# A helical minibinder against a Nudix hydrolase domain-containing protein

The binder covers a mixed surface on a Nudix hydrolase domain-containing protein from Candidatus Peregrinibacteria. One patch is rich in proline, leucine and lysine. The other is formed by a helix end, the glycine that follows it and a nearby acidic loop.

Target sequence, possibly one domain of the protein: MTPEEVQQLEALLKKLRTEDLLPPKTPLPVWKAIHGIVPVPCVEVIVTTTGKDFLLTHRKDADWNGWHIPGGYLHYRESIEDGCKRIAREELGISVVFEKVIDTYMWPDHPYSSALSLVCICTTSEKPEVGEFFTEIPKEIIKHHGDFLQKFLSMED

Starting binder, 94 residues: HREELKREFAEFFRELRRIFRELKEHGPRSYNAIFRLSEKMRRIRRRFLRYYFRSKKKANPEEKKYLRKQFRKFFDEYREFRDYAYEAYEELEQ

Folding the sequences together gives this model.
């Protein structure tokens, strides 16, 4: 990059802050570009009622048809606990209590992304609006989510 | 109280569907349209969730059943919007 290009890029990145365009408000093309140049943290939210069950949601899209742990990217300066609570509210329609992080995983497989998952345990007494509780890992589970659930199920109460 | 819930949720769905229709019309040809309409949709979702949780606190069992159906429906339609927006962006990238 030329010195002029460096200066222009820095100015544009600062503009994201001054215009209040930090995640999740970042324009989609810019958000995708950021995923190509920095690791981006997300949470995988294992919701349980007994410590032996776990909530999965079913997803069908172009790349996947099966069960997965609810999850999403953290917002700018959002704590892990607040991210888990937000995901539960937004995707499951429930409130949860954050318990702890039990694992981390760097995803190498997206063509333009480097995601870091924080695998979290949350408890709830509410009935979720979306998804179903399981006690055994279903066969149609998204790659690596089965590993996260195996670790969860191997934990002592 | 049930009639109020019906009116409020009908308004949320009218707004969502209007924005989605606009995205289908303008999004495939304009990054700015995708960005602007996605911003509007995020605001609708925030308002929906705020109303939903406030209503849930006061709801009797029958009203909770109704709220569950509205949440599922909104979740599905919002996801369709997001998937379409992402696909429209991908097509413009080419």
């Amino acid at each position: 990059m030329t010195p002029e290009e460096v200066q222009q890029l820095e100015a544009l990145l600062k503009k994201l802050r001054t215009e209040d365009l930090l995640p999740p408000k970042t324009p989609l093309p810019v958000w995708k570009a950021i995923h190509g140049i920095v690791p981006v943290p997300c949470v995988e939210v294992i919701v349980t009622t007994t410590g032996k069950d776990f909530l999965l949601t079913h997803r069908k899209d172009a790349d996947w048809n099966g069960w997965h742990i609810p999850g999403g990217y953290l917002h700018y300066r959002e704590s892990i606990e607040d991210g888990c609570k937000r995901i539960a509210r937004e995707e499951l329609g429930i409130s949860v209590v954050f318990e702890k992080v039990i694992d981390t995983y760097m995803w190498p497989d997206h063509p333009y992304s480097s995601a870091l998952s924080l695998v979290c345990i949350c408890t709830t007494s509410e009935k979720p609006e979306v998804g179903e509780f399981f006690t055994e890992i279903p066969k149609e589970i998204i790659k690596h989510h089965g590993d996260f659930l195996q670790k969860f199920l191997s934990m002592e109460d | 109280h049930r009639e109020e819930l019906k009116r409020e949720f009908a308004e949320f769905f009218r707004e969502l569907r209007r924005i989605f229709r606009e995205l289908k019309e303008h999004g495939p040809r304009s990054y700015n349209a995708i960005f602007r309409l996605s911003e509007k949709m995020r605001r609708i979702r925030r308002r929906f969730l705020r109303y939903y949780f406030r209503s849930k606190k006061k709801a009797n069992p029958e009203e909770k059943k109704y709220l569950r159906k509205q949440f599922r429906k909104f979740f599905d339609e919002y996801r369709e919007f997001r998937d379409y927006a992402y696909e429209a962006y991908e097509e413009l990238e080419q």

All structures and outcomes here come from a prediction model, with no laboratory measurement.

The binder meets the target with its second and third helices. Each candidate is made from and compared with the reference, the best design so far, which is initially the starting binder. Edits always refer to binder residues.

## The surface around target G93

The first candidate, F71H, is predicted to impair binding severely. In the reference, F71 on helix 3 rests against target E91, L92, G93, E129 and V130. With histidine, the model cannot place the binder reliably. A smaller, more polar ring is probably a poor substitute where the partners offer backbone and aliphatic carbon.

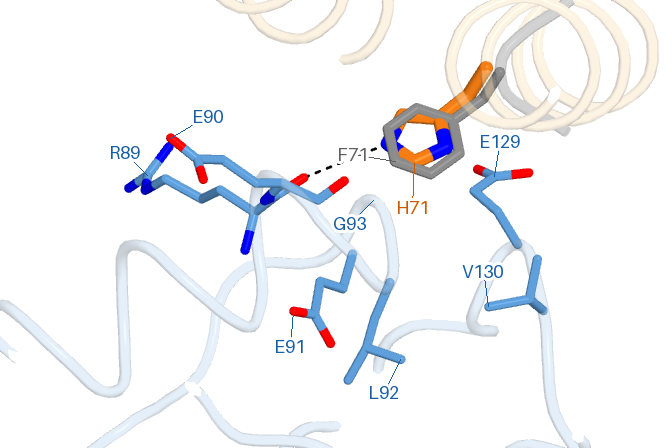
F71H beside target R89 to G93, E129 and V130, with the old side chain gray, the new one orange and target residues blue. In every panel, a dashed line is a polar contact in that particular model; a bond that most other predictions lack is treated as absent in the text.

The pairing of F53L and A85N is also computed to be highly unfavorable. F53 on helix 2 lies against target R89, G93 and I94, while A85 on helix 3 only grazes target L28. No dependable complex emerges. Losing the flat ring is a plausible cause, but the polar asparagine could contribute.

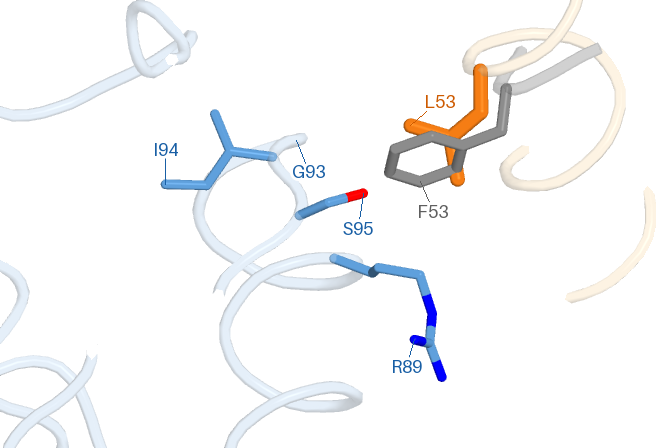
F53L beside target R89, G93, I94 and S95.

A candidate carrying R45L and F53S is expected to be a much weaker binder, and its placement is uncertain. R45 on helix 2 normally packs against target E90, forms a salt bridge with it and hydrogen-bonds to its backbone. Leucine can make neither polar interaction, and serine removes the ring at 53, so either edit could be responsible.

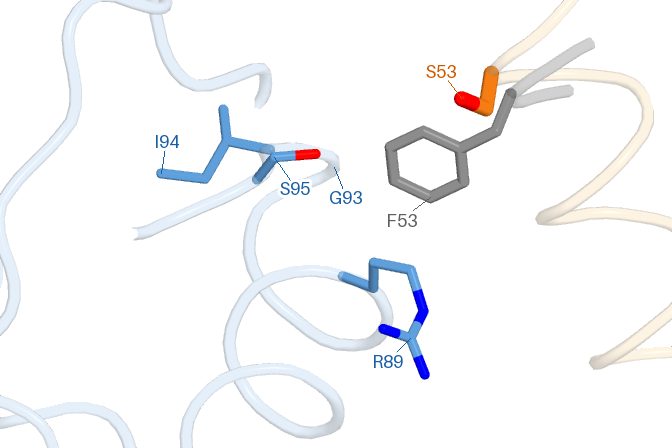
F53S near target R89, G93, I94 and S95.

On its own, R45M is predicted to impair binding. Methionine keeps no persistent contact with the target, and binder Y89 also stops packing against target K32. A long side chain without a charge apparently cannot replace arginine beside target E90.

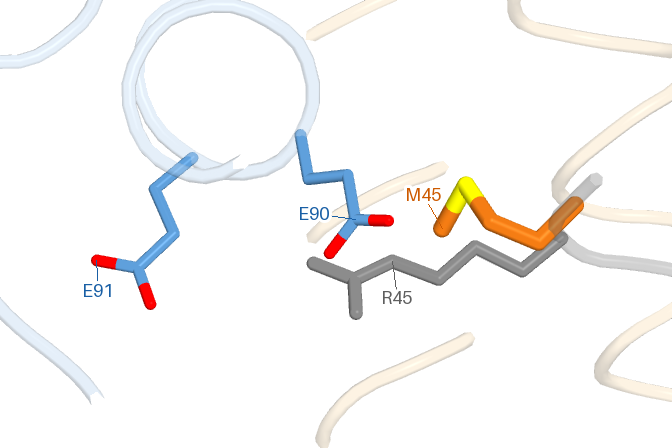
R45M near target E90 and E91.

The single edit F53A is computed to be strongly unfavorable. A methyl group cannot cover target R89, G93 and I94 as the ring does, and the model finds no convincing arrangement. Glycine leaves the backbone exposed, which probably suits a broad, flat partner. This candidate shows that an edit at 53 is enough for a large predicted loss.

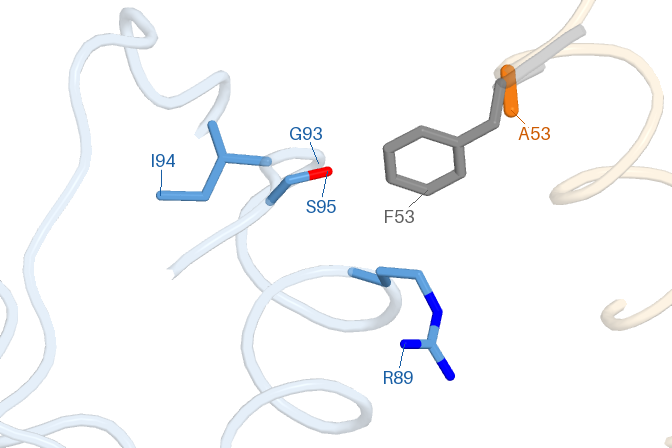
F53A with target R89, G93, I94 and S95.

Together, K56A and R68L are predicted to impair binding greatly. K56 on helix 2 forms salt bridges with target E126 and E129 and a hydrogen bond to the backbone of target G93, while R68 on helix 3 leans on target E129. The candidate has no reliable docked structure. Both edits remove positive charge facing an acidic loop, a likely cost that cannot be divided between them.

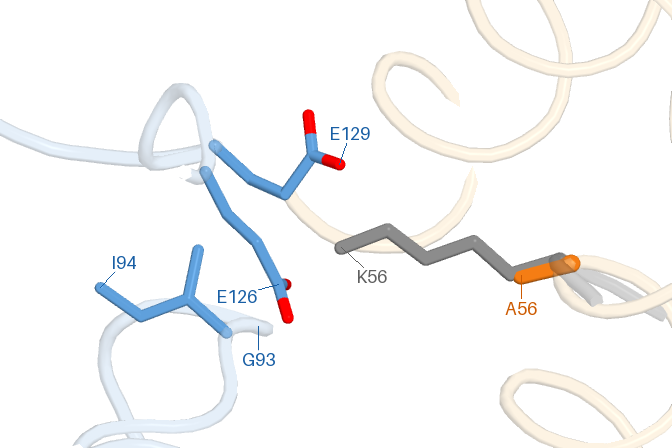
K56A laid onto the reference pose, beside target G93, I94, E126 and E129.

## Around target K25, K32 and R89

Combining R42H with R79W leaves predicted binding essentially unchanged. R42 on helix 2 only brushes target P24 and K25, and histidine makes no lasting contact. On helix 3, R79 has no regular partner, and tryptophan just reaches target R59 and E91. Binder Y89 loses its packing on target K32. The added aromatic bulk seems to find little to cover, and the reference stays.

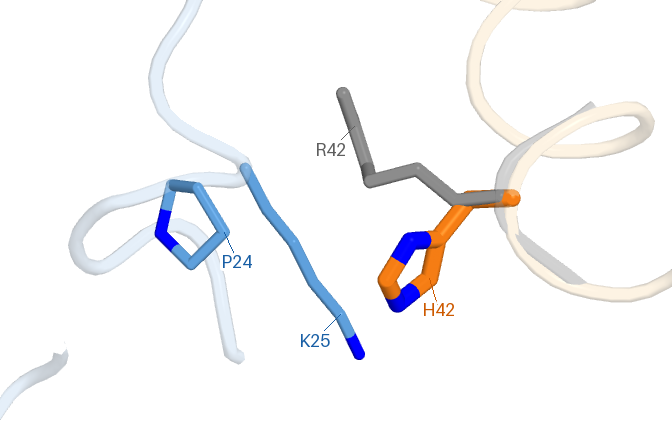
R42H near target P24 and K25.

E93D is computed to be neutral. Binder E93 on helix 3 forms a salt bridge with target K32, which the shorter aspartate does not keep, and binder Y89 again leaves that lysine. The bridge may be worth little because it lies at the edge of the site, or because binder E90 also pairs with target K32.

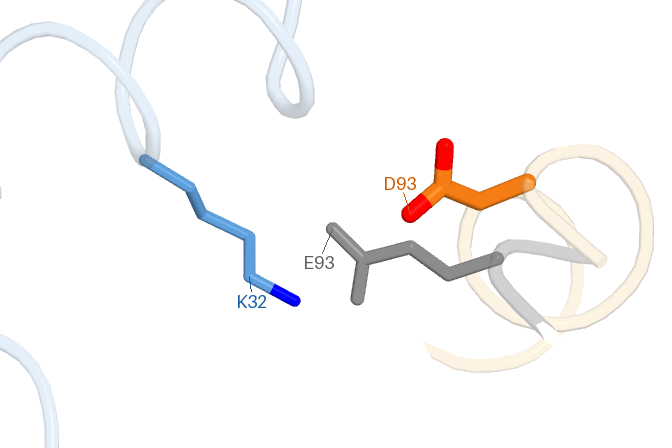
E93D beside target K32.

With R45K and F53E, the candidate is expected to be a far weaker binder and has no well-defined position on the target. Lysine preserves the charge facing target E90, though with fewer hydrogen-bonding options. Glutamate could in principle pair with target R89, but it gives up the ring over target G93 and I94. The result fits the loss seen with F53A and leaves lysine at 45 unresolved.

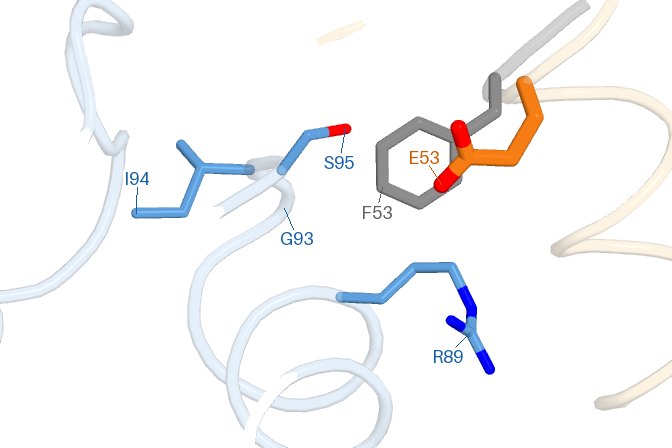
F53E beside target R89, G93, I94 and S95.

R42Q and R54K, both on helix 2, make no appreciable difference to predicted binding. Glutamine gives up the faint contact with target P24 and K25, and neither residue at 54 engages the target consistently. Both positions seem to contribute little, and the edits are not kept.

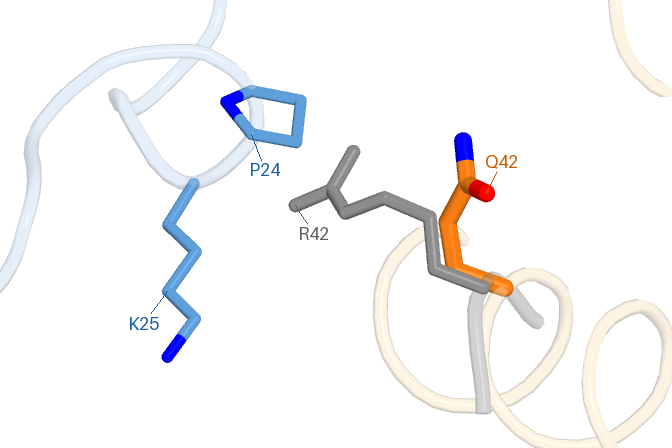
R42Q near target P24 and K25.

## The central patch and its flanks

The candidate with F71Y and E90D is predicted to impair binding, and the model is unsure where it sits. Tyrosine adds a hydroxyl to the ring that lies against target L92 and V130. Aspartate shortens binder E90, the helix 3 partner of target K32. Poor accommodation of the hydroxyl and reduced reach are both possible explanations.

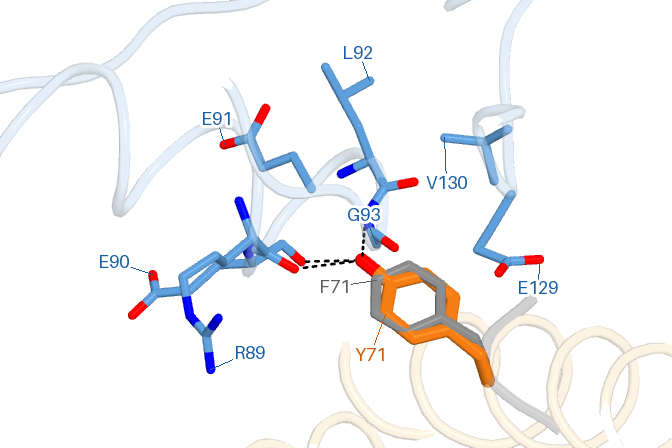
F71Y with target R89 to G93, E129 and V130.

F35K with K56N is computed to be very unfavorable, again without a trustworthy complex. F35 on helix 2 covers target L21 and P27, a nonpolar spot ill suited to a charged lysine. Asparagine at 56 lacks the charge and length that link K56 to target E126 and E129. Separate patches are disturbed at once, so neither edit can be singled out.

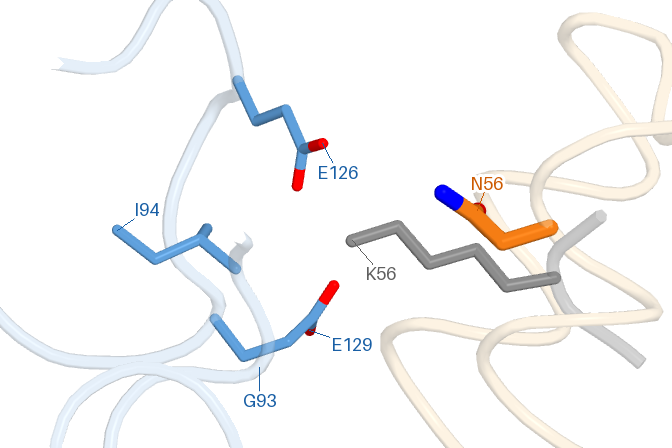
K56N beside target G93, I94, E126 and E129.

A candidate bearing F71V and R72Q is expected to be a weaker binder. Valine still touches target E129 but loses target E91, L92, G93 and V130. Its neighbor Q72 keeps the hydrogen bond that arginine makes to the backbone of target E129. Elsewhere, binder F35 gains target K25, binder F75 gains target E90 and G93, and binder Y86 loses target L28. The reduced coverage at 71 is the likelier cause, although the lost charge at 72 may also matter.

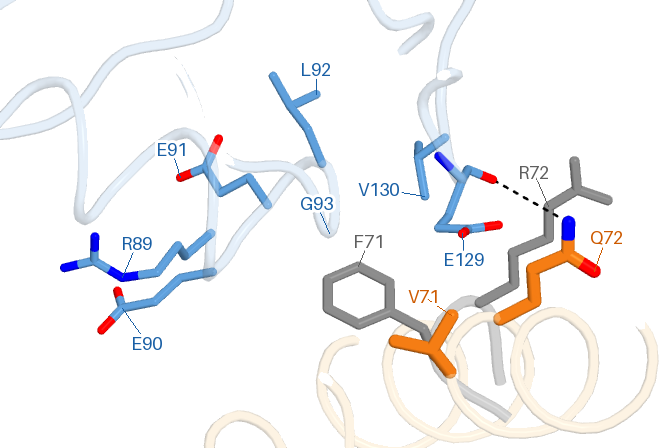
F71V and R72Q with target R89 to G93, E129 and V130.

K56E combined with E90P is predicted to impair binding sharply, leaving the placement unresolved. Glutamate at 56 would face target E126 and E129 with a like charge. Proline at binder position 90 removes the acid that pairs with target K32 and may distort helix 3. Either could explain the loss.

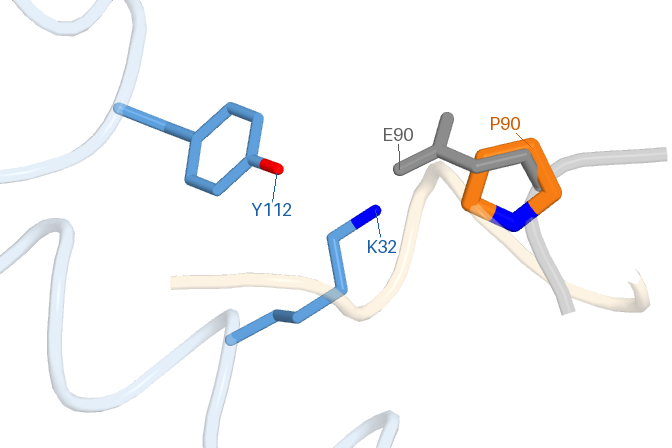
E90P laid onto the reference pose, near target K32 and Y112.

F71Y alone is computed to be unfavorable, and its docking is uncertain too. The hydroxyl is therefore sufficient for a predicted loss, without E90D. Taken with the histidine and valine candidates, this suggests that the surface around target L92 and V130 prefers a ring that is both large and nonpolar.

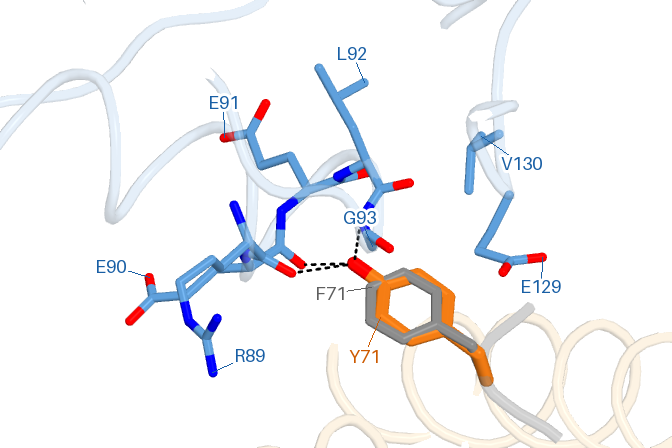
F71Y beside target R89 to G93, E129 and V130.

The combination of F53E and A85G is expected to be a much weaker binder, with no dependable structure for the complex. The ring over target G93 and I94 is again lost, while glycine removes a light touch on target L28 and may loosen helix 3. The edits are not separated, but every candidate so far that lacks F53 has a large predicted loss.

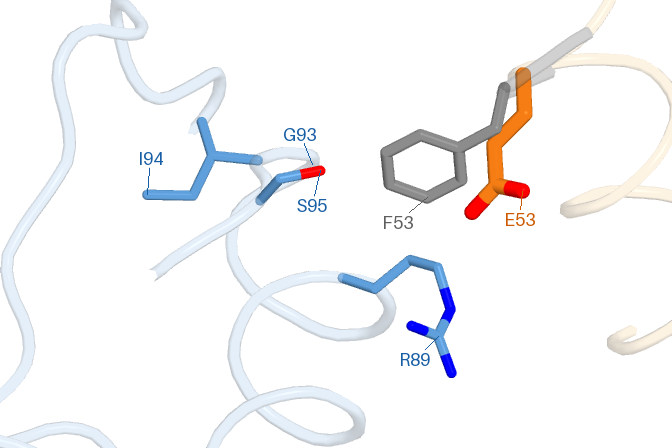
F53E with target R89, G93, I94 and S95.

## The helix bearing target R89 and E91

R50D is predicted to improve binding. R50 on helix 2 has no steady partner, whereas aspartate forms a salt bridge with target R89. The reversal probably helps by replacing a positive charge near that arginine with a complementary one. Binder Y89 loses its packing on target K32, as it does in some neutral candidates, which suggests that this contact is minor. R50D is carried forward in the new reference.

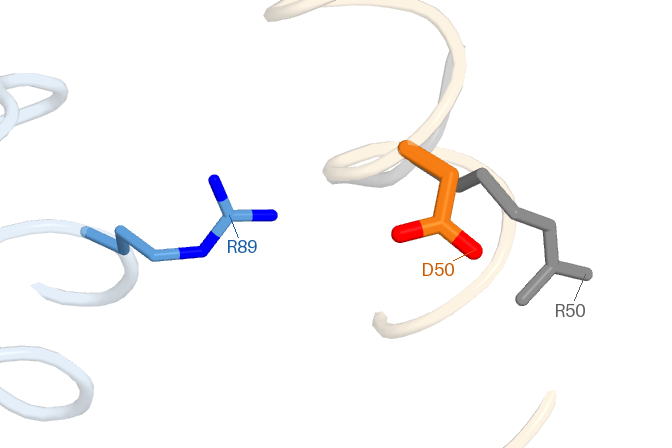
R50D beside target R89.

Added to that reference, R46E and F75L are computed to be favorable. R46 on helix 2 has no stable contact, and glutamate comes just within reach of target R89. On helix 3, the packing of F75 against target E91 gives way to light leucine contacts with target E90, E91 and V130. Binder L49 gains packing on target R89. A more acidic setting for that arginine may help, but these faint contacts do not clearly explain the gain or assign it to either edit. Both are kept.

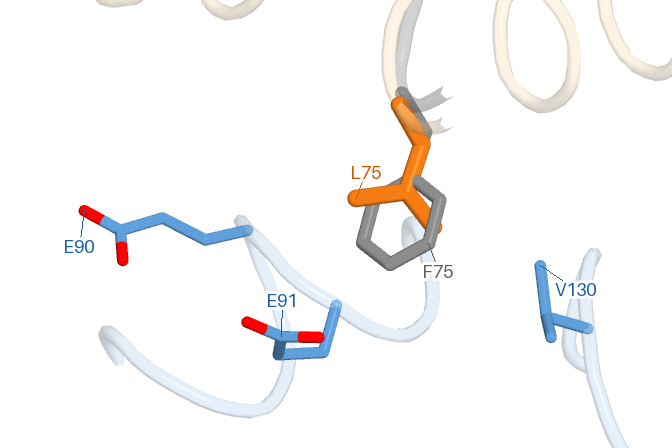
F75L beside target E90, E91 and V130.

## The overall interface

The best design carries R46E, R50D and F75L. It is expected to be a much stronger binder than the starting design, and its interface is modelled with confidence.

Final binder: HREELKREFAEFFRELRRIFRELKEHGPRSYNAIFRLSEKMRRIRERFLDYYFRSKKKANPEEKKYLRKQFRKFLDEYREFRDYAYEAYEELEQ

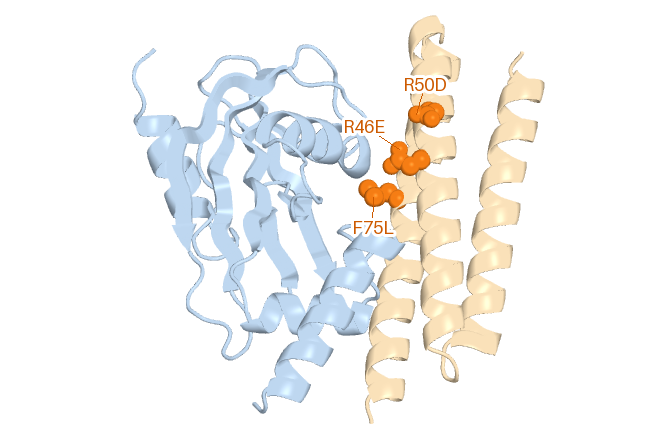
The final complex, with the target pale blue, the binder pale orange and the side chains that differ from the start as orange spheres.

The predictions favor phenylalanine at binder positions 53 and 71, covering target G93 and its neighbors. Small side chains are best avoided at 53, and no other replacement tried there succeeds alongside a second edit. At 71, more polar rings are unfavorable, and valine covers too little. Aromatic bulk is not needed everywhere, since the best design has leucine at 75.

Around this center, the predictions favor complementary charges: arginine at binder position 45 for target E90, and aspartate at 50 for target R89, with glutamate at 46 as a possible aid. Lysine at 56 is worth retaining for target E126 and E129, although it is only ever changed alongside another residue. Stripping positive charge from positions that face these target acids, or restoring it at 50, runs against the predictions.

On the other patch, binder Y31, F35, Y86 and Y89 cover target L21, P27, L28 and P29, though none is tested alone. Binder positions 42, 54, 79 and 93 accept the substitutions tried with little predicted effect. The favored binder keeps its central phenylalanines, offers positive charge to the target's glutamates and places an acid beside target R89.